Designing a nanobody against a Verrucomicrobiae DUF5666 domain-containing protein

The surface we are looking at is a patch of beta strands and adjoining loops on a DUF5666 domain-containing protein from Verrucomicrobiae. It offers valine, proline and leucine among small polar residues and lysines, and our 118-residue nanobody covers it with its binding loops (CDRs) and part of its framework. All the structures and outcomes here are computed, and none has been measured.

Here is the target: MKKLIALAAALMVANASYAGCGLKVPVSGEVKAYSAEKKELTVGTTAVTLAATVKITDAQGKEVKAADLVGKKVTVSTDKHNKKGESVAIQK

And here is the starting nanobody: QVQLQESGGGLVQAGGSLRLSCAASGTISSIEYMGWYRQAPGKEREFVATITRDGVALYADSVKGRFTISRDNAKNTVYLQMNSLKPEDTAVYYCAVALDYDSDEDYWGQGTQVTVSS

Computed backbone of the complex, before any changes:
């Protein structure tokens, strides 16, 4: 028996809830560090794990690498439900 | 322990403006994030805008340049100024708040209807 609660319906609810109920929040500040091993960006005092599909851009919208962010001021758009950064933009 | 009350919805012609308000009350500490989400009939709820206690805002691409989020921290109230309204902005608008980045609980209002006629 597998179902578990997850009887299909529960899984669907979790997926729908994840897609429809996560708050999107900005985390802004200077990047103090980046750990490639943890995929973790330290913005000010906040540690943000980057999603595998994260989009990282400079102030002109050009794609850059996470390692290039250290020392820059950024805004990270995060999904508060899973605590992952979905995009990072260097501030102008 | 946080109650949210939205107001300001209504019927408006395309090109018009509305201002939504959402007041938070209850036994609460500071609220870090306040925001707006909307759900049109038959669609999933979608993000509209959010603002931090320090005034840093994010907007959905579909509303940038037309909507402005703001907040009054002394009143624990968030506002959404909606200009240049289009029929596709028709939806129930929900206020949502979170106390901080790490909190597990988010609080949601009951929603206010916005209808934009062509």
């Amino acid at each position: 028996m597998k179902k578990l609660i997850a009887l299909a319906a529960a899984l669907m609810v979790a997926n729908a809830s994840y897609a429809g109920c996560g708050l999107k929040v900005p985390v802004s500040g200077e990047v103090k560090a980046y750990s490639a091993e943890k995929k973790e960006l330290t913005v000010g005092t906040t540690a943000v794990t980057l999603a595998a599909t994260v989009k990282i851009t400079d102030a002109q919208g050009k794609e850059v690498k996470a390692a290039d962010l250290v020392g820059k001021k950024v805004t990270v758009s995060t999904d508060k439900h899973n605590k992952k950064g979905e995009s990072v933009a260097i501030q102008k | 322990q946080v109650q949210l009350q939205e107001s300001g919805g209504g019927l408006v012609q395309a090109g018009g403006s509305l201002r939504l308000s959402c007041a938070a009350s209850g036994t609460i500490s500071s609220i870090e994030y306040m925001g707006w989400y909307r759900q049109a009939p038959g669609k999933e709820r979608e993000f509209v805008a959010t603002i931090t206690r320090d005034g840093v805002a994010l907007y959905a691409d579909s509303v940038k340049g037309r909507f402005t989020i703001s907040r009054d921290n002394a009143k624990n109230t968030v506002y959404l100024q909606m200009n240049s309204l289009k029929p596709e902005d028709t939806a129930v608008y929900y206020c949502a708040v979170a106390l901080d980045y790490d909190s597990d609980e988010d609080y949601w209002g009951q929603g206010t209807q916005v209808t934009v006629s062509s």

We number each chain sequentially, without an antibody scheme. Each mutant is made from the best design so far and compared with it, and replacements are always in the binder.

1. We begin in CDR2 with asparagine in place of Thr52, and the predicted verdict is improved binding. Threonine rests against the target's Pro26. Asparagine keeps that contact and adds hydrogen bonds to the Pro26 backbone and to target Ser28, probably because its amide reaches polar partners that threonine cannot. Nearby, binder Val56 trades target Pro26 for Thr75. We keep Asn52.

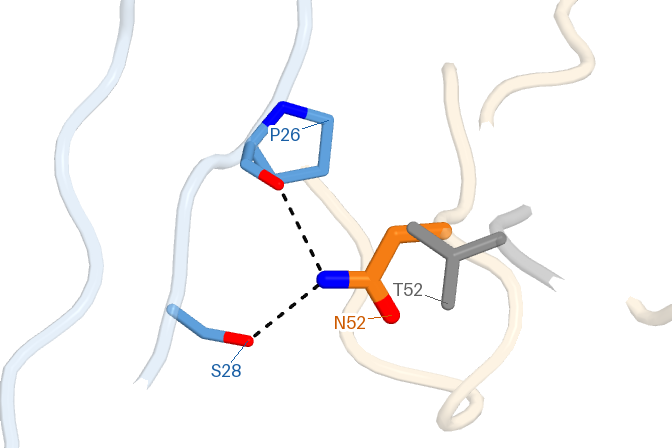
Asparagine in place of Thr52, with the old side chain gray, the new one orange, and target Pro26 and Ser28 blue. Dashes in these pictures mark polar contacts in a single prediction; the text counts only contacts that most of the models share.

2. As a result of tyrosine in place of Asp102, in CDR3, predicted affinity is gained. The aspartate's backbone hydrogen-bonds to target Lys83, whereas tyrosine bonds to the backbone of target Ala47. Either the new bond or the removal of a charge could be helping. We carry Tyr102 forward.

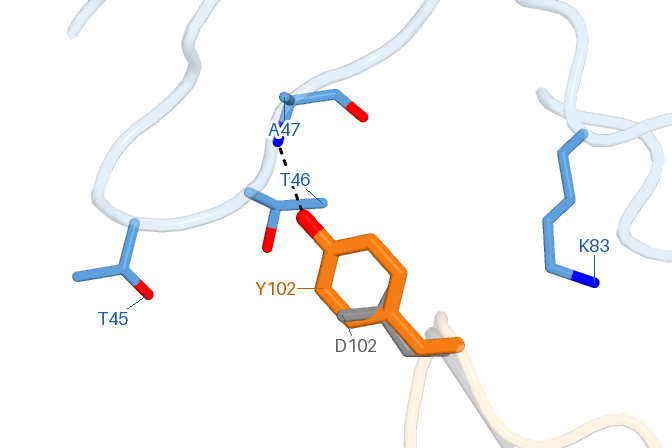
Tyrosine in place of Asp102, beside target Thr45, Thr46, Ala47 and Lys83.

3. With glutamine in place of Tyr102, modelled binding is essentially unaffected. The bond to target Ala47 goes, and glutamine only grazes the surface. That bond therefore seems dispensable, and the earlier gain may owe more to removing aspartate. Tyr102 stays.

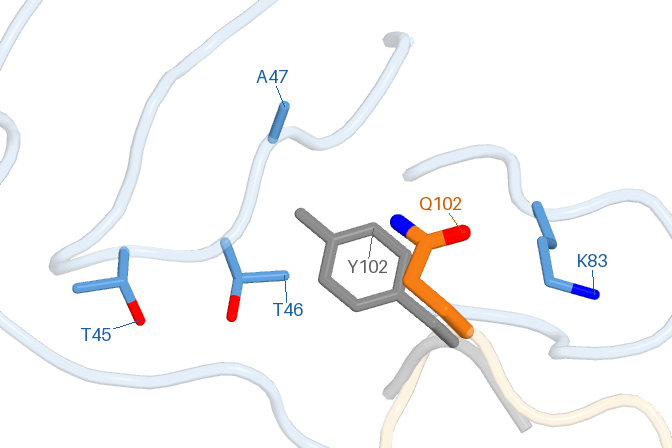
Glutamine in place of Tyr102, beside target Thr45, Thr46, Ala47 and Lys83.

4. For predicted binding, glutamine in place of Tyr101 is severely detrimental. This CDR3 tyrosine lies against target Val25, Val27, Thr46, Val48, Thr78 and Lys83, while glutamine merely brushes Lys80 and Lys83. Binder Asn52 loses its hydrogen bonds too. A flexible amide apparently cannot cover this largely nonpolar patch as a ring does, and we leave the mutant behind.

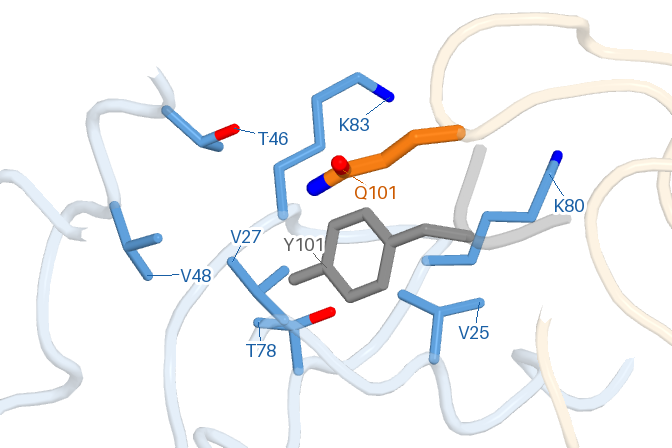
Glutamine in place of Tyr101, among target Val25, Val27, Thr46, Val48 and Thr78.

5. The computed verdict on phenylalanine in place of Asn52, with leucine in place of Ala98, is greatly reduced binding. Asparagine was bonding to target Pro26 and Ser28, and the CDR3 alanine was touching target Lys80. This mutant cannot be placed reliably on the target, so we have no new contacts to read. Lost hydrogen bonding or crowding at either site could be responsible. We keep neither replacement.

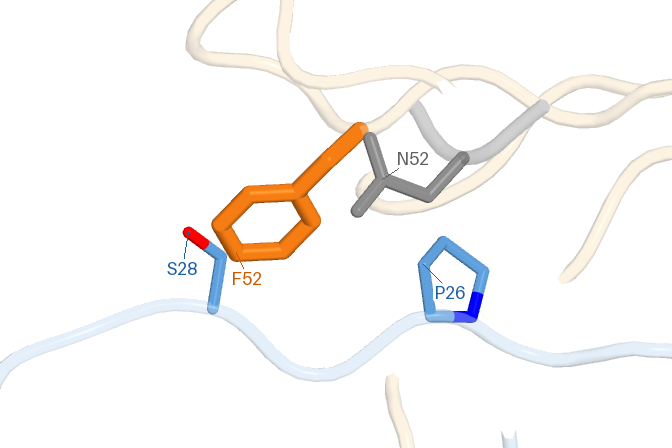
Phenylalanine in place of Asn52, beside target Pro26 and Ser28.

6. As a result of tryptophan in place of Tyr101 and phenylalanine in place of Tyr107, modelled affinity rises. Tryptophan covers the same valine and threonine patch with a broader ring, while CDR3 position 107 has no lasting target contact before or after. At target Lys80, binder Tyr33 gains contact and binder Asp106 loses its salt bridge. The larger ring is a plausible cause, although this pair cannot establish that. Both replacements go forward.

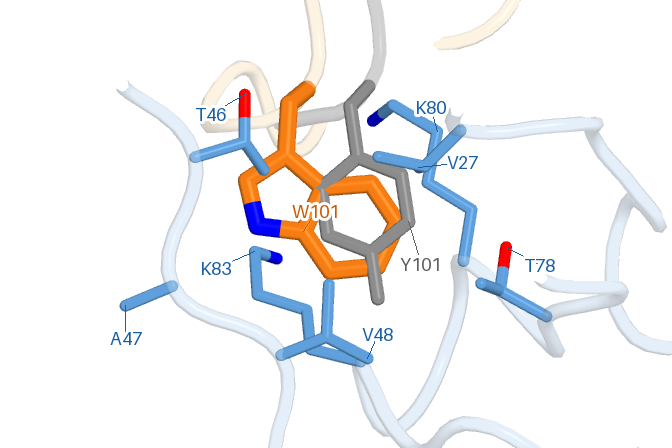
Tryptophan in place of Tyr101, among target Val27, Thr46, Val48, Thr78 and Lys83.

7. With serine in place of Ala96 and glutamate in place of Asp106, both in CDR3, predicted binding is about the same. Position 96 hardly reaches target Leu23 with either side chain, and both acids at 106 lean on that leucine. The added hydroxyl and longer acid seem to find no new partner, so the best design so far stands.

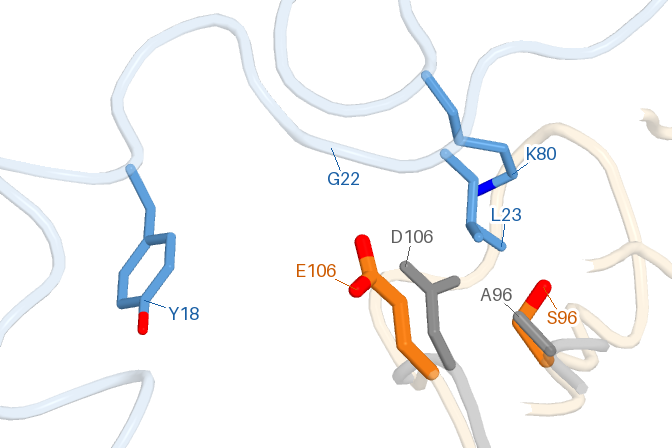
Glutamate in place of Asp106 and serine in place of Ala96, near target Tyr18, Gly22, Leu23 and Lys80.

8. For computed binding, glutamate in place of Ala98 is detrimental. Alanine simply touches target Lys80, and glutamate adds a salt bridge to it and contact with target Leu23. But binder Tyr33 loses its contact with that lysine, and binder Asp100 loses its backbone hydrogen bond to it. The new charge pair may displace a more useful arrangement. We retain Ala98.

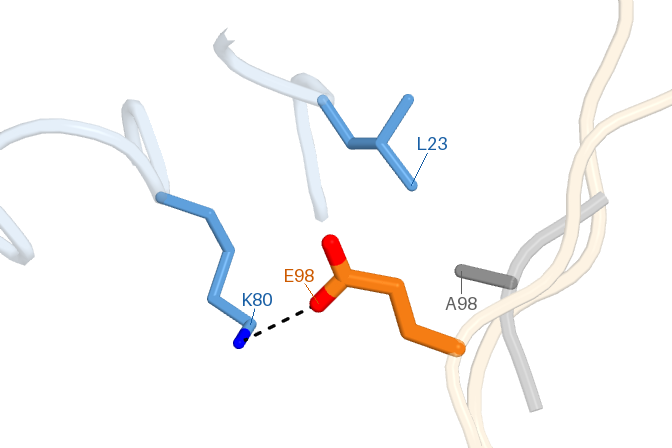
Glutamate in place of Ala98, beside target Leu23 and Lys80.

9. The predicted verdict on glutamate in place of Asp100, with phenylalanine in place of Tyr102, is much weaker binding. The backbones of binder residues 100 and 101 both lose their hydrogen bonds to target Lys80, although binder Asp106 regains its salt bridge. Position 102 has only glancing contact before and after. I suspect a disturbed CDR3 conformation, but we cannot assign it to either replacement. Both are dropped.

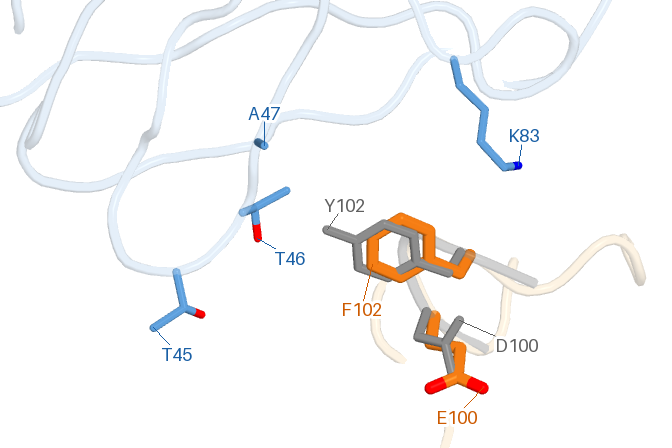
Phenylalanine in place of Tyr102 and glutamate in place of Asp100, with target Thr45, Thr46, Ala47 and Lys83.

10. As a result of methionine in place of Thr50 and glutamate in place of Asp106, affinity is expected to increase. In CDR2, threonine touches target Lys24 and bonds to its backbone. Methionine gives up the bond but stretches along Lys24, Val25 and Pro26, a surface that should suit a long nonpolar chain. Glutamate still meets target Leu23 and now hydrogen-bonds to His81, which it did not do in mutant 7. Either replacement may contribute, and we keep both.

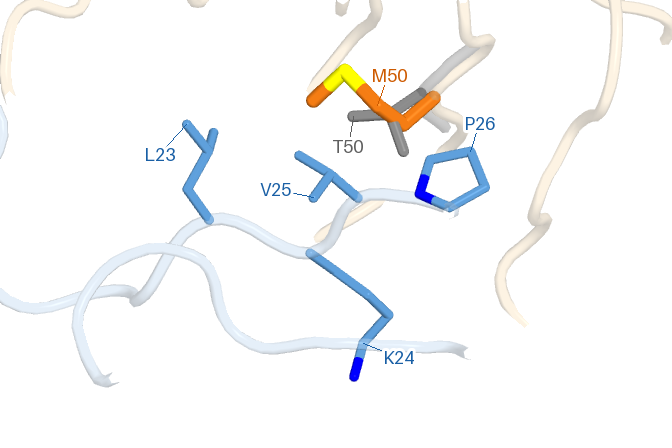
Methionine in place of Thr50, along target Leu23, Lys24, Val25 and Pro26.

11. With leucine in place of Val56 and isoleucine in place of Leu58, both in CDR2, modelled binding suffers. Position 56 holds on to target Ser28 but loses Thr75, while position 58 keeps its partners. Farther away, binder Asp104 loses its salt bridge to target Lys83. The contacts suggest that leucine fits less well at 56, though this pair alone cannot show it. Neither is kept.

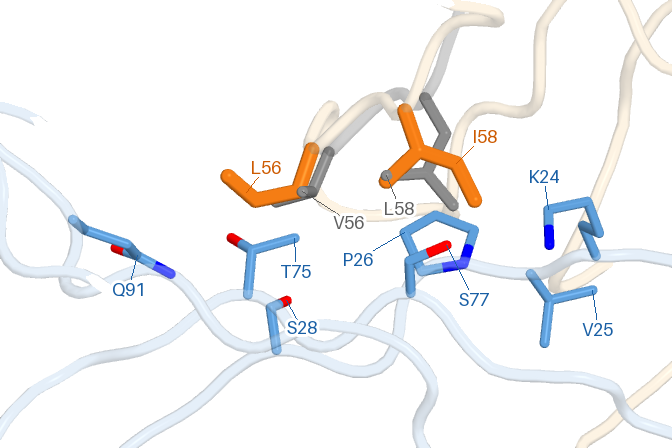
Isoleucine in place of Leu58 and leucine in place of Val56, near target Pro26, Ser28, Thr75 and Ser77.

12. For predicted binding, going back to tyrosine in place of Trp101 is detrimental. Tyrosine gains a hydrogen bond to the backbone of target Lys83, but no longer lies against Val25, Val48 or that lysine. Binder Tyr37 and Glu106 also lose hydrogen bonds. Here position 101 is isolated, and broad coverage appears to be worth more than a hydroxyl. Trp101 stays.

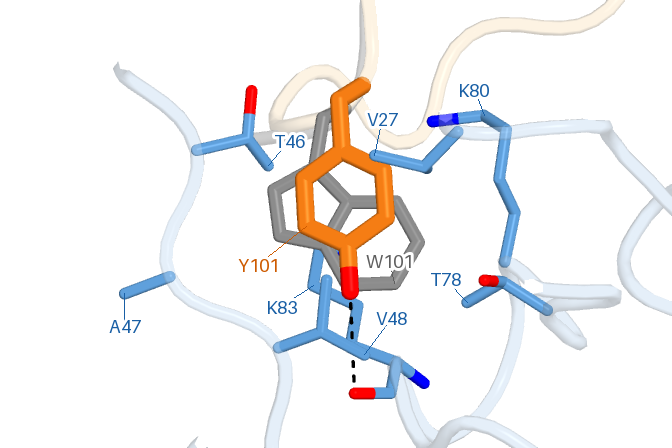
Tyrosine in place of Trp101, among target Val27, Thr46, Val48, Thr78 and Lys83.

13. The computed verdict on tyrosine in place of Asp54 is essentially unchanged binding. Both residues only skim target Ser28, so this CDR2 position is probably too peripheral for the change in size and charge to matter. We stay with Asp54.

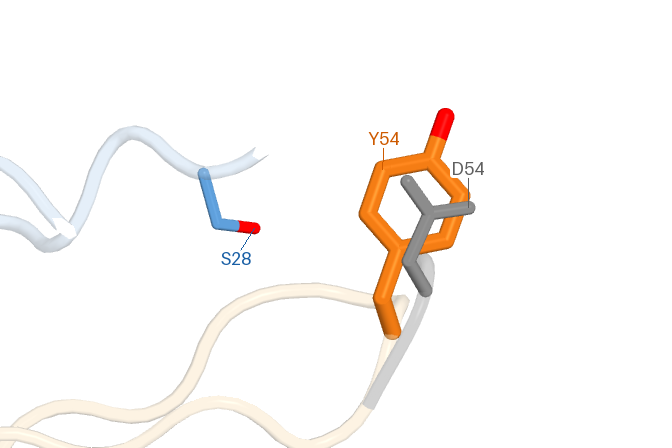
Tyrosine in place of Asp54, near target Ser28.

14. As a result of glycine in place of Asp104 and methionine in place of Glu106, much predicted affinity is lost. Glycine cannot make the salt bridge to target Lys83, and methionine keeps target Leu23 but lets go of His81. Removing both CDR3 acids plausibly spoils the match to this lysine-rich region, and glycine may also loosen the loop. We cannot separate these effects, and we discard the pair.

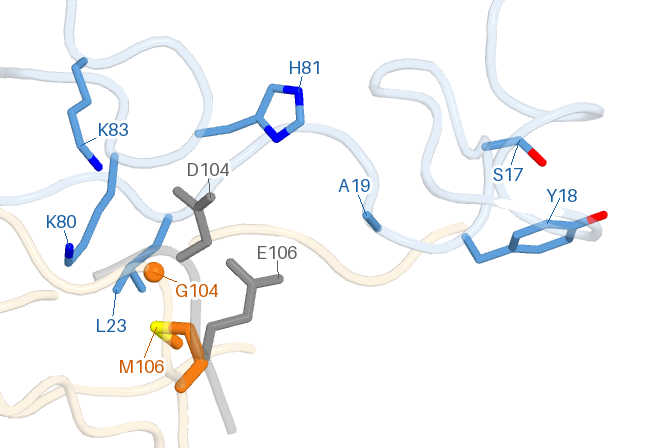
Methionine in place of Glu106 and glycine in place of Asp104, near target Leu23, Lys80, His81 and Lys83.

15. With histidine in place of Tyr33 and glutamine in place of Ala98, modelled binding suffers badly. In CDR1, histidine retains target Val25 and Pro26 and adds a bond to the Pro26 backbone, but both replaced positions lose target Lys80. The nanobody shifts, and its Tyr37 and Asn52 lose their hydrogen bonds to the target backbone. That shift may be the main cost, whichever replacement drives it. Neither goes forward.

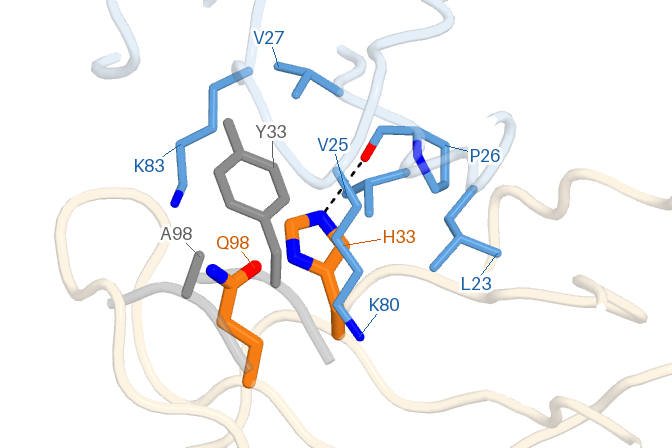
Histidine in place of Tyr33 and glutamine in place of Ala98, near target Val25, Pro26, Lys80 and Lys83.

16. For computed binding, alanine in place of Leu58 is highly detrimental. Leucine spans target Lys24, Val25, Pro26 and Ser77, whereas alanine reaches only the proline. Binder Asn52 and Glu106 lose contacts as well. A methyl group presumably leaves this part of the interface underfilled, so we retain Leu58.

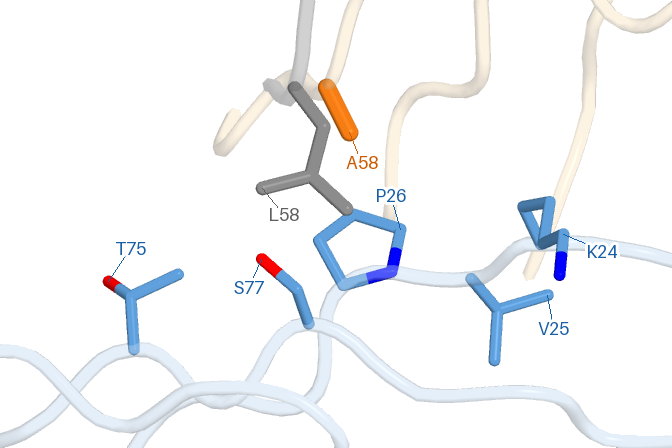
Alanine in place of Leu58, beside target Lys24, Val25, Pro26 and Ser77.

17. The predicted verdict on isoleucine in place of Tyr33, with glutamine in place of Asp104, is sharply reduced binding. We remove a ring that met target Val25, Pro26 and Lys80, and a charge that paired with target Lys83. No dependable arrangement of the complex emerges, so contacts cannot tell us which loss matters more. We keep neither replacement.

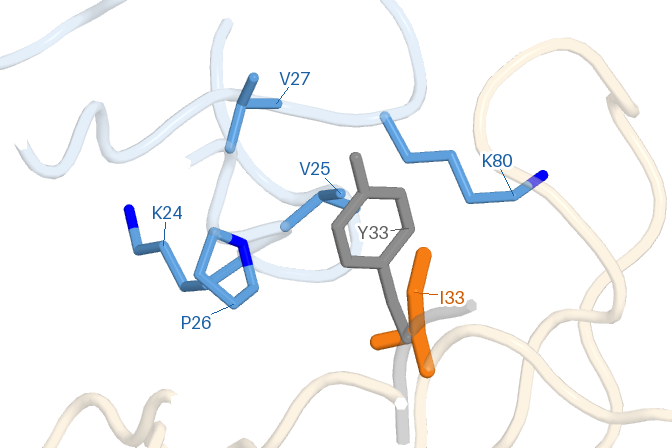
Isoleucine in place of Tyr33, with target Val25, Pro26 and Lys80.

18. As a result of isoleucine in place of Leu58, predicted affinity is neither clearly gained nor lost. Isoleucine meets target Lys24, Val25, Pro26 and Ser77 just as leucine does, suggesting that nonpolar bulk matters more here than branching. It also points to Leu56, alone or in combination, as the trouble in mutant 11. Leu58 stays.

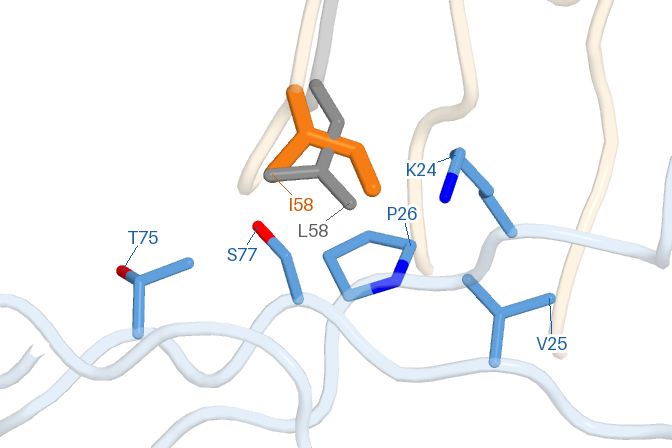
Isoleucine in place of Leu58, beside target Lys24, Val25, Pro26 and Ser77.

Our best design overall is therefore mutant 10, which carries Met50, Asn52, Trp101, Tyr102, Glu106 and Phe107. It is predicted to bind far better than the starting nanobody, and its interface is modelled with confidence.

Here is its sequence: QVQLQESGGGLVQAGGSLRLSCAASGTISSIEYMGWYRQAPGKEREFVAMINRDGVALYADSVKGRFTISRDNAKNTVYLQMNSLKPEDTAVYYCAVALDWYSDEEFWGQGTQVTVSS

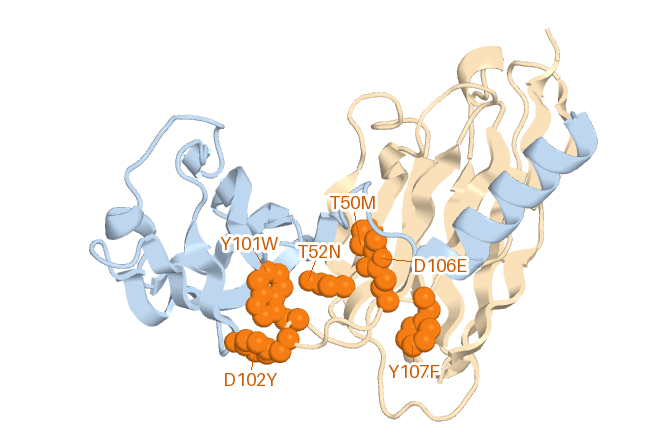
The final complex, with the target pale blue, the binder pale orange, and side chains that differ from the start as orange spheres.

So what does this target want from a binder? The predictions favor a large aromatic residue at binder position 101, preferably tryptophan, over the patch around target Val25, Val27 and Val48. Around target Pro26, they favor a hydrogen-bonding asparagine at binder position 52 and leucine or isoleucine at 58. Paired replacements give less certain support to the binder's Met50, Val56 and Tyr33, and to its acids at 104 and 106, which face target Lys83 and His81. The binder's framework residues Tyr37, Phe47 and Trp108 cover the region around target Leu23 and Lys24, though no mutant tests them.

The predictions argue against shrinking binder position 58, putting a flexible polar chain at 101, keeping aspartate at 102, or removing the acids at 104 and 106 together. They also favor leaving position 98 small and preserving the CDR3 backbone bonds to target Lys80, since a new salt bridge to that lysine does not appear to repay the loss of the contacts around it.